Tuning a nanobody against a PTS EIIA domain

The target is a PTS EIIA type-2 domain-containing protein from Bacilli, with this sequence: MGVKNETEFSIADVITEELIYLEMKAKTKEEVVRELSELLEKNGSITNVDEFLKDVFQREKEGMTGIGNGLAIPHGKSKSVLKTCLAVGKVSTPIKWETLDDQPVQVIILFAVKDTDANTVHIKLLQKVAMLLAEETFIDNLIHATTKTEFMALLAKEPSE

The binder is a nanobody (VHH), which starts as: DVQLVESGGGSVQAGGSLRLSCAASGRTSIIRGLAWFRQAPGKEREFVVAISRNGRTTSYADSVKGRFTISVDNAKDTVYLQMNSLKPEDTAVYYCAAGLFGVVTGDEYEYWGLGTQVTVSS

A model of the two together, with the target as the first chain:
């Protein structure tokens, strides 16, 4: 087995500042996911918002995507995805989301997963997010970041391992 | 990183019982859900059972409900699968899985063990 993807790709390879939406106006989980999906379509990452949304909410039926401390990581594995990537949103007023700690969500990392990436790239990206989450302040830093540049730096940080 | 090591597999006669263990090590504080999957020869890997890290939520596949019980011991970072009333159809390699999300019935877990063989003879 080669190096565990440290040389192949990073979170920086799957997000750009154009896919970061600070100060979202959405007030519900459904509105947030739709707005981020529309951003993905505008940037050429998905071909059909309604198709992608069906796949995201199908995954929501399989289990919660709120992981606690104000962060949710919804995702859709979908034929409508042209390139695996993520869109990030921050809401000014926390919104209801099914979470393990029963607390509302302020930051949303939406994964758009191309069908062929589901068993490799997607898992590796989630593992990289998990490594960032091992830093106790990571979610708090996302919540308090005020610029897209700050968000990019936090998400693109390579785990120090 | 997180490593998962299964143990407790073996051979039993139909109607017997086995208890599988899965010990998690490494950065286990990030784990929010744990699950067992199994793969019989010539078949796709299938969901068996999952439990949230806090133990409050479980989900069982219909084929094992009432016979299998999952539990978690957070002090030891270990998840257990008690398998009772075993049938030949339960013969498979059993894999432990863990991830960032709580109970998930799909195979979208970030960490997997290497598996332990369970064989049930008629």

All structures and binding effects here come from computation, with nothing measured in a laboratory. Residues are numbered sequentially along each chain, without an antibody numbering scheme.

The site on the target includes a largely nonpolar patch formed by Thr65, Ile67, Ile73, His75 and Leu126. A helical stretch presents Gln127, Ala130, Met131, Leu133 and Ala134, while another helix supplies the charged Arg59 and Glu62. The starting nanobody engages this surface mainly through its CDR3 loop, with help from CDR1. Each variant is built on and compared with the baseline, meaning the best design so far.

The first mutation is Tyr111→Trp in CDR3, where the tyrosine rests against target Gln127. It is predicted to be about neutral, so the baseline stays. Tryptophan keeps that contact and also reaches target Ala130, but the extra touch apparently adds little.

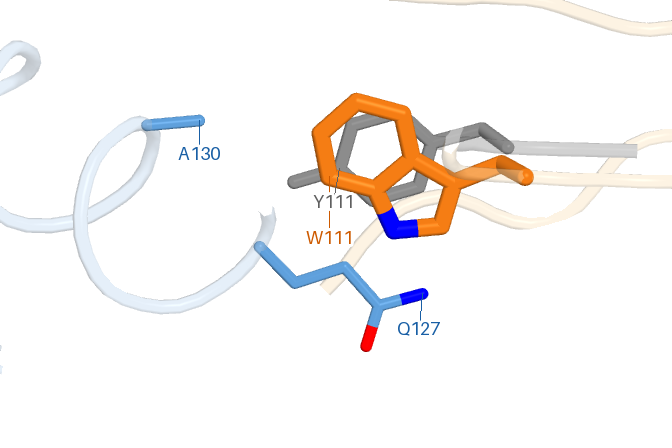
Tyr111→Trp, with the old side chain in gray, the new one in orange, and target Gln127 and Ala130 in blue. Here and below, any dashes link polar atoms that lie close in one sampled model; the description keeps to bonds found in a majority of the models.

The next variant combines Ile30→Glu and Phe101→Asp. Ile30, in CDR1, lies against target Ala130 and Ala134, while Phe101, in CDR3, nestles among target Thr65, Ile67, Ile73, His75 and Leu126. The predicted effect is strongly negative. No reliable bound arrangement emerges, so there are no new contacts to inspect. Burying a carboxylate against nonpolar groups means stripping away its water for little return, a likely problem at either position.

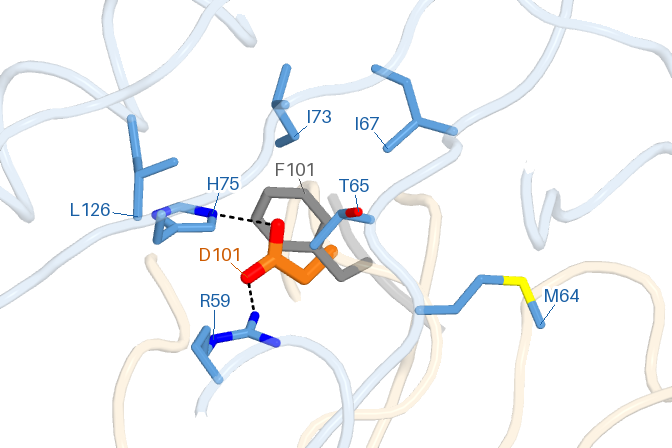
Phe101→Asp, with target residues including Thr65, Ile67, Ile73, His75 and Leu126.

Val104→Ser and Glu108→Asp both fall in CDR3. Val104 touches target Arg59; Glu108 forms a salt bridge with that arginine, hydrogen-bonds to target His75 and sits near the like charge of target Glu62. The pair is expected to reduce affinity and is dropped. Ser104 hydrogen-bonds to Glu62, and Asp108 keeps the salt bridge but loses His75 and remains near Glu62. The whole nanobody shifts, and its Arg32 loses a hydrogen bond to the backbone of target Ile67. These losses may outweigh the new contacts.

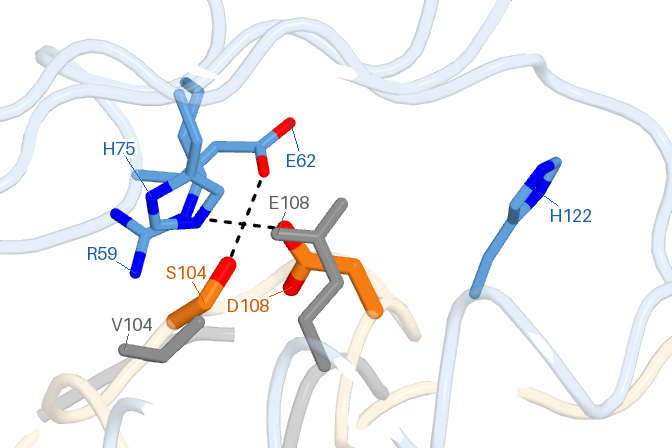
Glu108→Asp and Val104→Ser, with target Arg59, Glu62, His75 and His122.

Glu108→Asp now comes with Thr105→Val, at a CDR3 residue whose backbone hydrogen-bonds to the backbone of target Glu62. The modelled interaction gets stronger, and both mutations enter the baseline. Valine preserves the backbone bond, which needs no side-chain hydroxyl. Asp108 holds both target Arg59 and His75 and is no longer close to Glu62. The shorter acid plausibly keeps the attractions while easing a repulsion, though neither mutation can be credited alone.

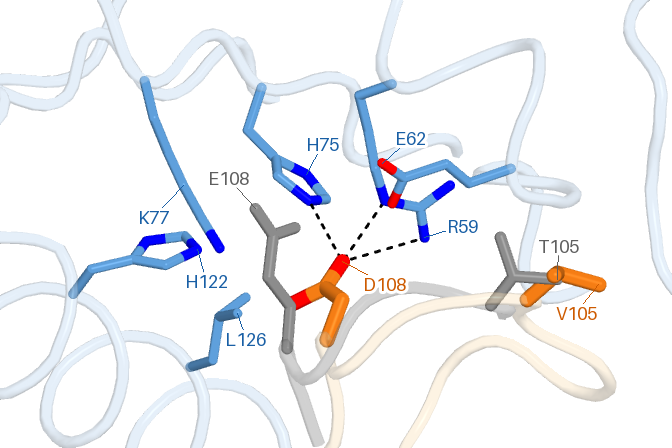
Glu108→Asp and Thr105→Val, with target residues including Arg59, Glu62 and His75.

Val103→Gly alters a CDR3 residue that only grazes target Glu62, Gly63 and Met64, and its partner Asp108→Leu replaces the acid bound to target Arg59 and His75. Together they are predicted to impair binding severely, and the nanobody cannot be placed with confidence. Leucine can make neither the salt bridge nor the hydrogen bond, and glycine may also loosen the loop.

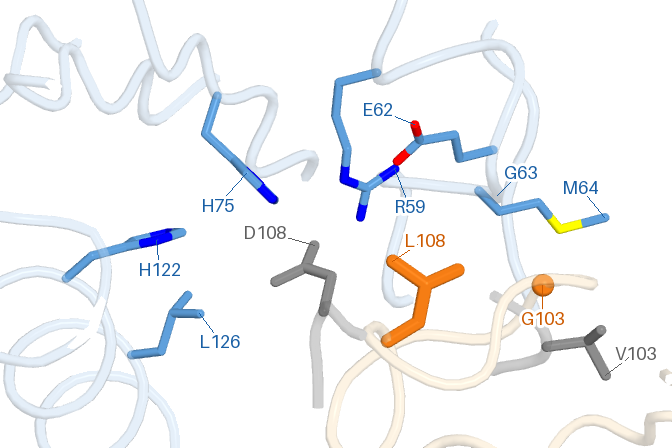
Asp108→Leu and Val103→Gly, with target residues including Arg59, Glu62, Gly63, Met64 and His75.

Val103→Ala changes the same lightly engaged valine by itself. The predicted effect is roughly neutral, and the baseline keeps valine. Alanine just brushes target Glu62, which suggests that the branched side chain contributes little in this setting.

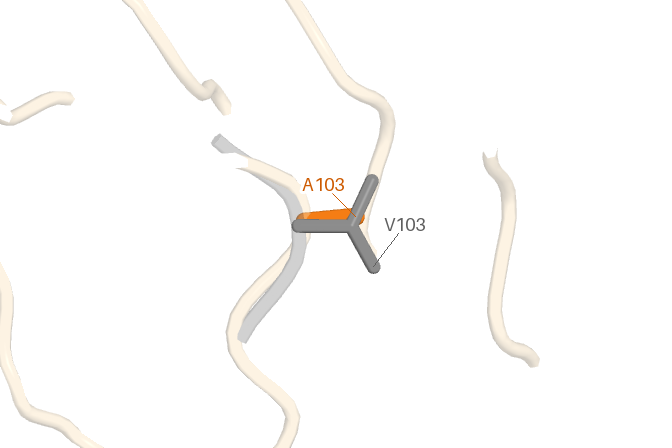
Val103→Ala, with no target residue near enough to be drawn.

Asp108→Glu lengthens the acid facing target Arg59 and His75, while Tyr111→Arg replaces the ring lying on target Gln127. This variant is predicted to be highly deleterious and yields no trustworthy complex. The longer acid may fit less well, and arginine may be a poor substitute for an aromatic ring, but the two effects cannot be separated.

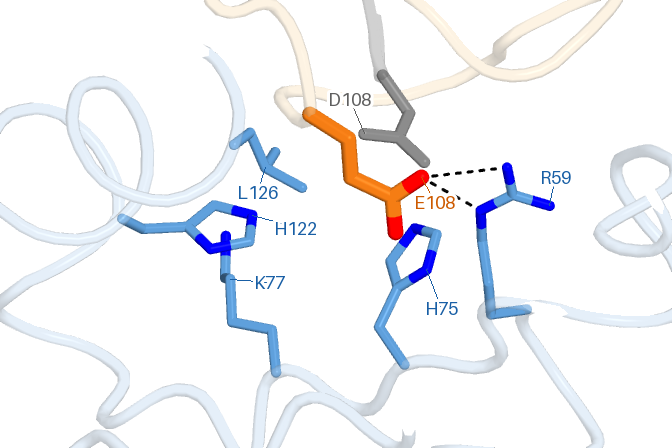
Asp108→Glu, with target Arg59, His75, Lys77, His122 and Leu126.

Gly102→Arg adds a side chain at a CDR3 position that makes only faint contact with target Leu100. The modelled interaction gets much weaker, and the binding geometry becomes uncertain. One possibility is that a positive charge is unwelcome near target Arg59 and the nonpolar Met64 and Leu100.

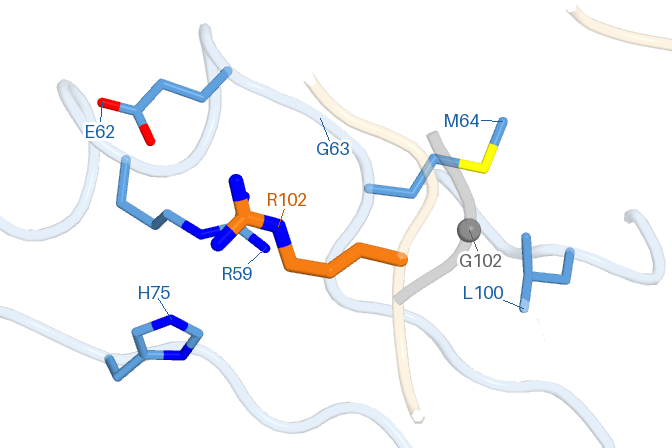
Gly102→Arg overlaid on the baseline pose, with target residues including Arg59, Met64 and Leu100.

Val104→Arg is paired with Asp108→Glu. In the baseline, Val104 leans on target Arg59 and Glu62, and Asp108 binds target Arg59 and His75. The combination is expected to reduce affinity greatly. Arg104 ends up near the like charge of Arg59, while Glu108 trades both partners for a salt bridge with target Lys77. Arg59 thus loses a countercharge and gains a positive neighbour, which together probably explain the drop.

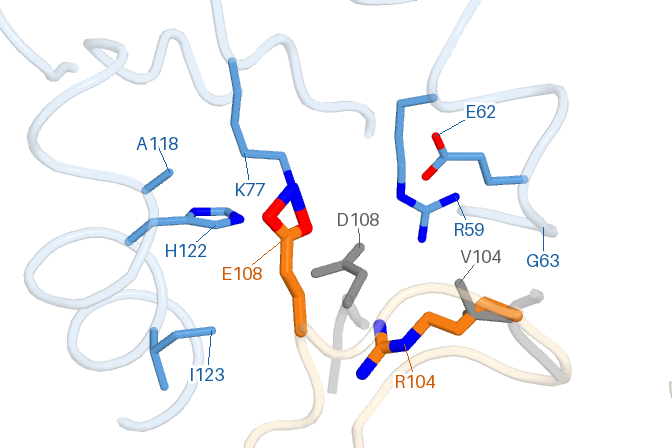
Asp108→Glu and Val104→Arg, with target residues including Arg59, Glu62 and Lys77.

Next come Leu100→Asp and Tyr111→Ser. The nanobody's own Leu100, in CDR3, sits against target Ala130 and Leu133, and Tyr111 against target Gln127. The predicted effect is large and negative, with no dependable structure for the complex. Aspartate is probably ill suited to that nonpolar helix surface, and serine may be too small to stand in for the ring.

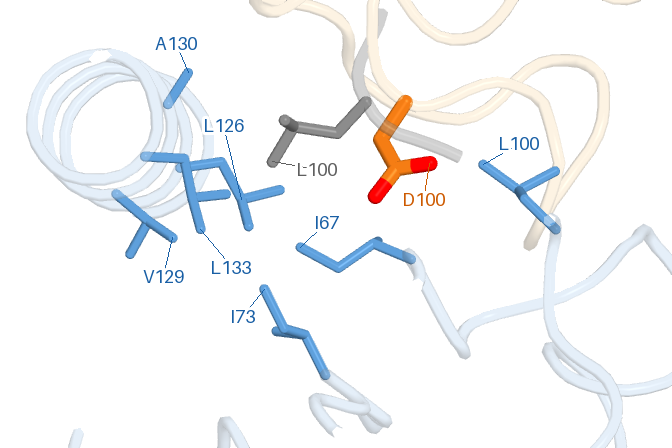
Binder Leu100→Asp overlaid on the baseline pose, with target residues including Ile67, Val129, Ala130 and Leu133.

Asp108→Ser and Glu110→Arg change two CDR3 acids. Asp108 pairs with target Arg59 and His75, while Glu110 touches target Leu126 and hydrogen-bonds through its backbone to target Gln127. The variant is predicted to impair binding greatly, leaving the nanobody's placement unresolved. Losing the charge that complements Arg59 is a likely cause, and the added positive charge may compound it.

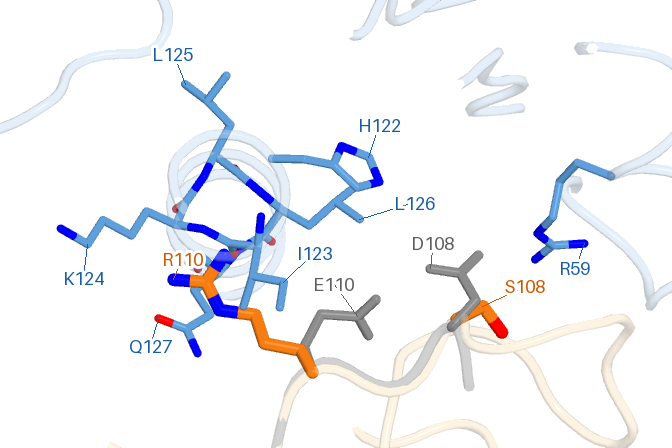
Asp108→Ser and Glu110→Arg overlaid on the baseline pose, with target residues including Arg59, Leu126 and Gln127.

Gly102→Trp and Val104→Arg revisit the glycine near target Leu100 and the valine on target Arg59 and Glu62. The pair is predicted to be beneficial, and both join the baseline. Trp102 lies against target Met64 and Leu100, whereas Arg104 finds no consistent partner. Binder Val103 gains contact with target Gly63, and binder Asp107 with target Ala118 and Asn119, although Val105 loses its backbone bond and Arg32 its packing against target Ile67. A broad ring covering nonpolar side chains is an appealing explanation, but tryptophan is not tested alone. Position 102 can evidently hold a large residue, so arginine's trouble there was probably more than size.

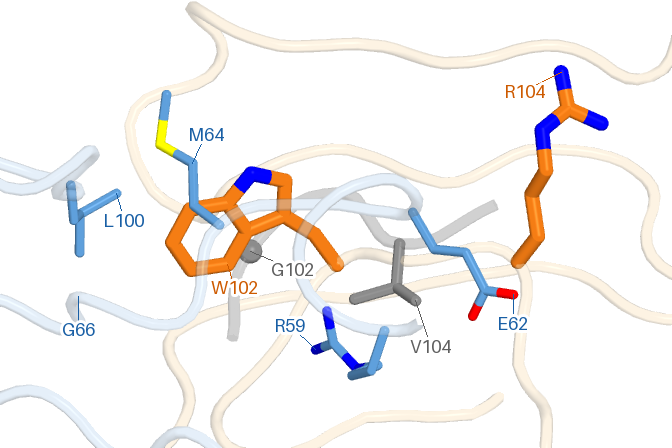
Gly102→Trp and Val104→Arg, with target Arg59, Glu62, Met64, Gly66 and Leu100.

Phe101→Tyr adds a hydroxyl to the ring in the nonpolar patch, and Tyr109→Lys replaces a CDR3 residue that skims target Ile123. The modelled interaction becomes far weaker, and no convincing binding mode remains. The hydroxyl may be costly to bury, or Tyr109 may help shape the loop despite its slight contact.

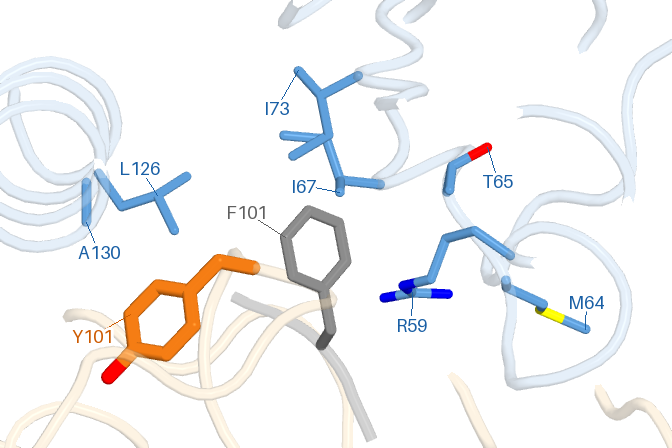
Phe101→Tyr, with target residues including Thr65, Ile67, Ile73 and Leu126.

Phe101→Leu changes the same ring, alongside Asp107→Val at the CDR3 residue touching target Ala118 and Asn119. These mutations are predicted to be strongly deleterious. Leu101 keeps target Ile73, His75 and Leu126 but loses Thr65 and Ile67, and Val107 makes only glancing contacts. Binder Asp108 also loses its hold on His75. Binder Leu100 picks up target Ile73 and Val129, apparently too little to compensate.

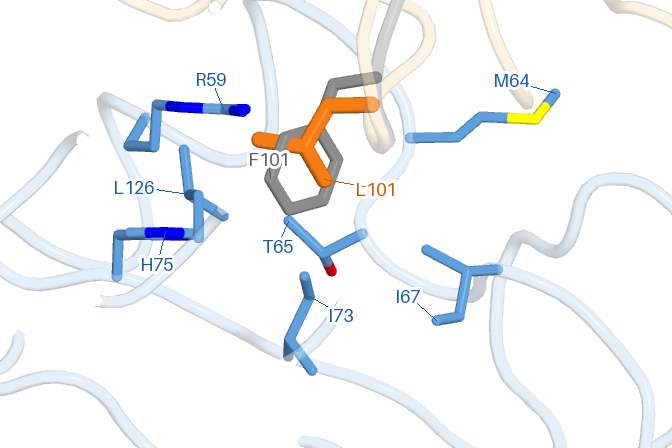
Phe101→Leu, with target residues including Thr65, Ile67, Ile73, His75 and Leu126.

The same two positions, with the same starting contacts, next receive Phe101→Tyr and Asp107→Asn. This is expected to reduce affinity sharply. Yet Tyr101 retains all of phenylalanine's partners and adds a hydrogen bond to the backbone of target Ile73, while Asn107 swaps Ala118 and Asn119 for a hydrogen bond to target Lys77. Some packing by binder Leu100 and Asp108 is lost, but the contacts do not readily explain so large a drop. New hydrogen bonds may fail to repay the cost of removing polar groups from water.

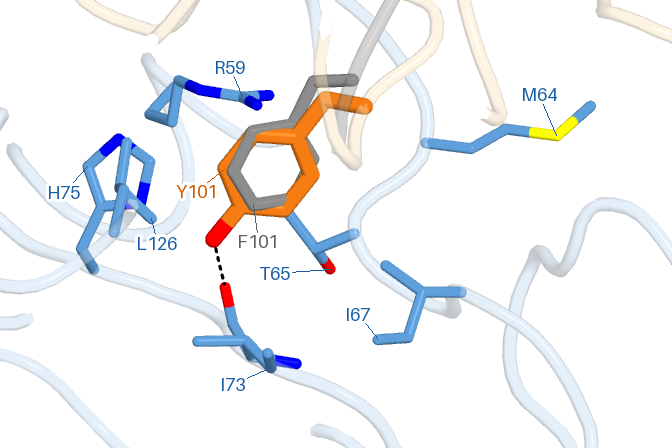
Phe101→Tyr, with target residues including Thr65, Ile67, Ile73 and His75.

Glu110→Ile replaces the acid that now rests on target Leu126 and Gln127 and bonds to the latter through its backbone. The mutation is predicted to improve binding and is carried into the baseline. Isoleucine lies against both residues without that bond. Gln127 instead hydrogen-bonds to Asp1 of the nanobody framework and loses contact with binder Tyr111. Since the glutamate had no salt bridge to the target, a nonpolar side chain probably suits the surface beside Leu126 better.

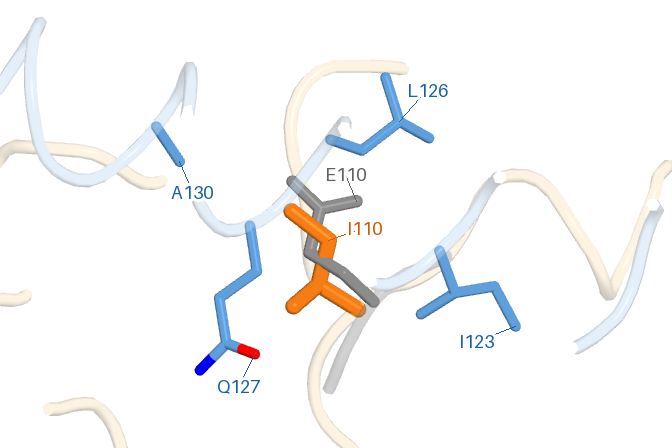
Glu110→Ile, with target Ile123, Leu126, Gln127 and Ala130.

Arg56→Lys alters a CDR2 residue that forms a salt bridge with target Asp102, and Phe101→Leu again replaces the ring in the nonpolar patch. The predicted effect is strongly negative. Lys56 scarcely reaches Asp102, Leu101 retains only target Thr65 and Ile73, and binder Asp108 lets go of target His75. That last loss occurs in both Leu101 variants, suggesting that phenylalanine also helps position the neighbouring polar contacts.

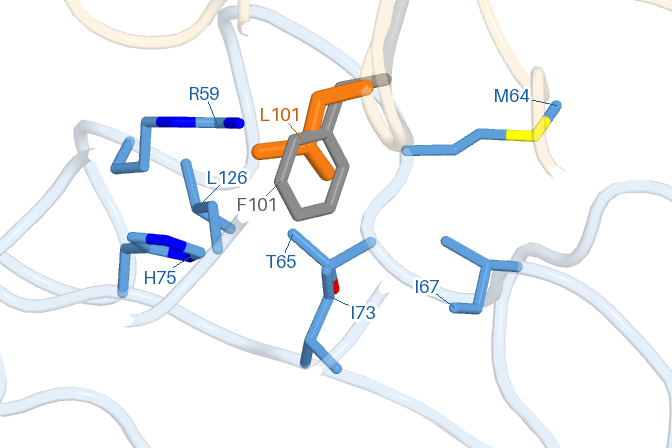
Phe101→Leu, with target residues including Thr65, Ile73, His75 and Leu126.

The best design overall carries Gly102→Trp, Val104→Arg, Thr105→Val, Glu108→Asp and Glu110→Ile. It is predicted to bind far better than the starting nanobody, with a confidently modelled interface. Its sequence is: DVQLVESGGGSVQAGGSLRLSCAASGRTSIIRGLAWFRQAPGKEREFVVAISRNGRTTSYADSVKGRFTISVDNAKDTVYLQMNSLKPEDTAVYYCAAGLFWVRVGDDYIYWGLGTQVTVSS

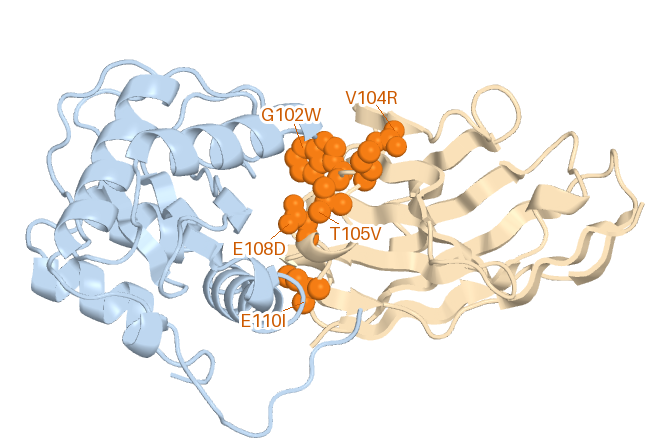
The whole final complex, with the target in pale blue, the binder in pale orange and the side chains that differ from the start as orange spheres.

Against this target, the predictions favor a CDR3 that combines nonpolar coverage with a well-placed acid. Phenylalanine at binder position 101 covers the patch around target Ile67, Ile73 and Leu126. It is supported by leucine at 100 against target Ile67, Ala130 and Leu133, tryptophan at 102 against target Met64 and Leu100, and isoleucine at 110 against target Leu126 and Gln127. At 108 the favored residue is aspartate, which in the final model forms salt bridges with target Arg59 and Lys77 and hydrogen bonds with target His75 and His122. Outside CDR3, binder Arg32 bonds to the backbone of target Ile67, and binder Arg56 pairs with target Asp102.

The predictions tolerate alanine at binder position 103 and tryptophan at 111. They disfavor arginine at 102 and, on the evidence of paired mutations, acids at the nonpolar positions 30, 100 and 101, removal or lengthening of the acid at 108, and even conservative substitutes for Phe101.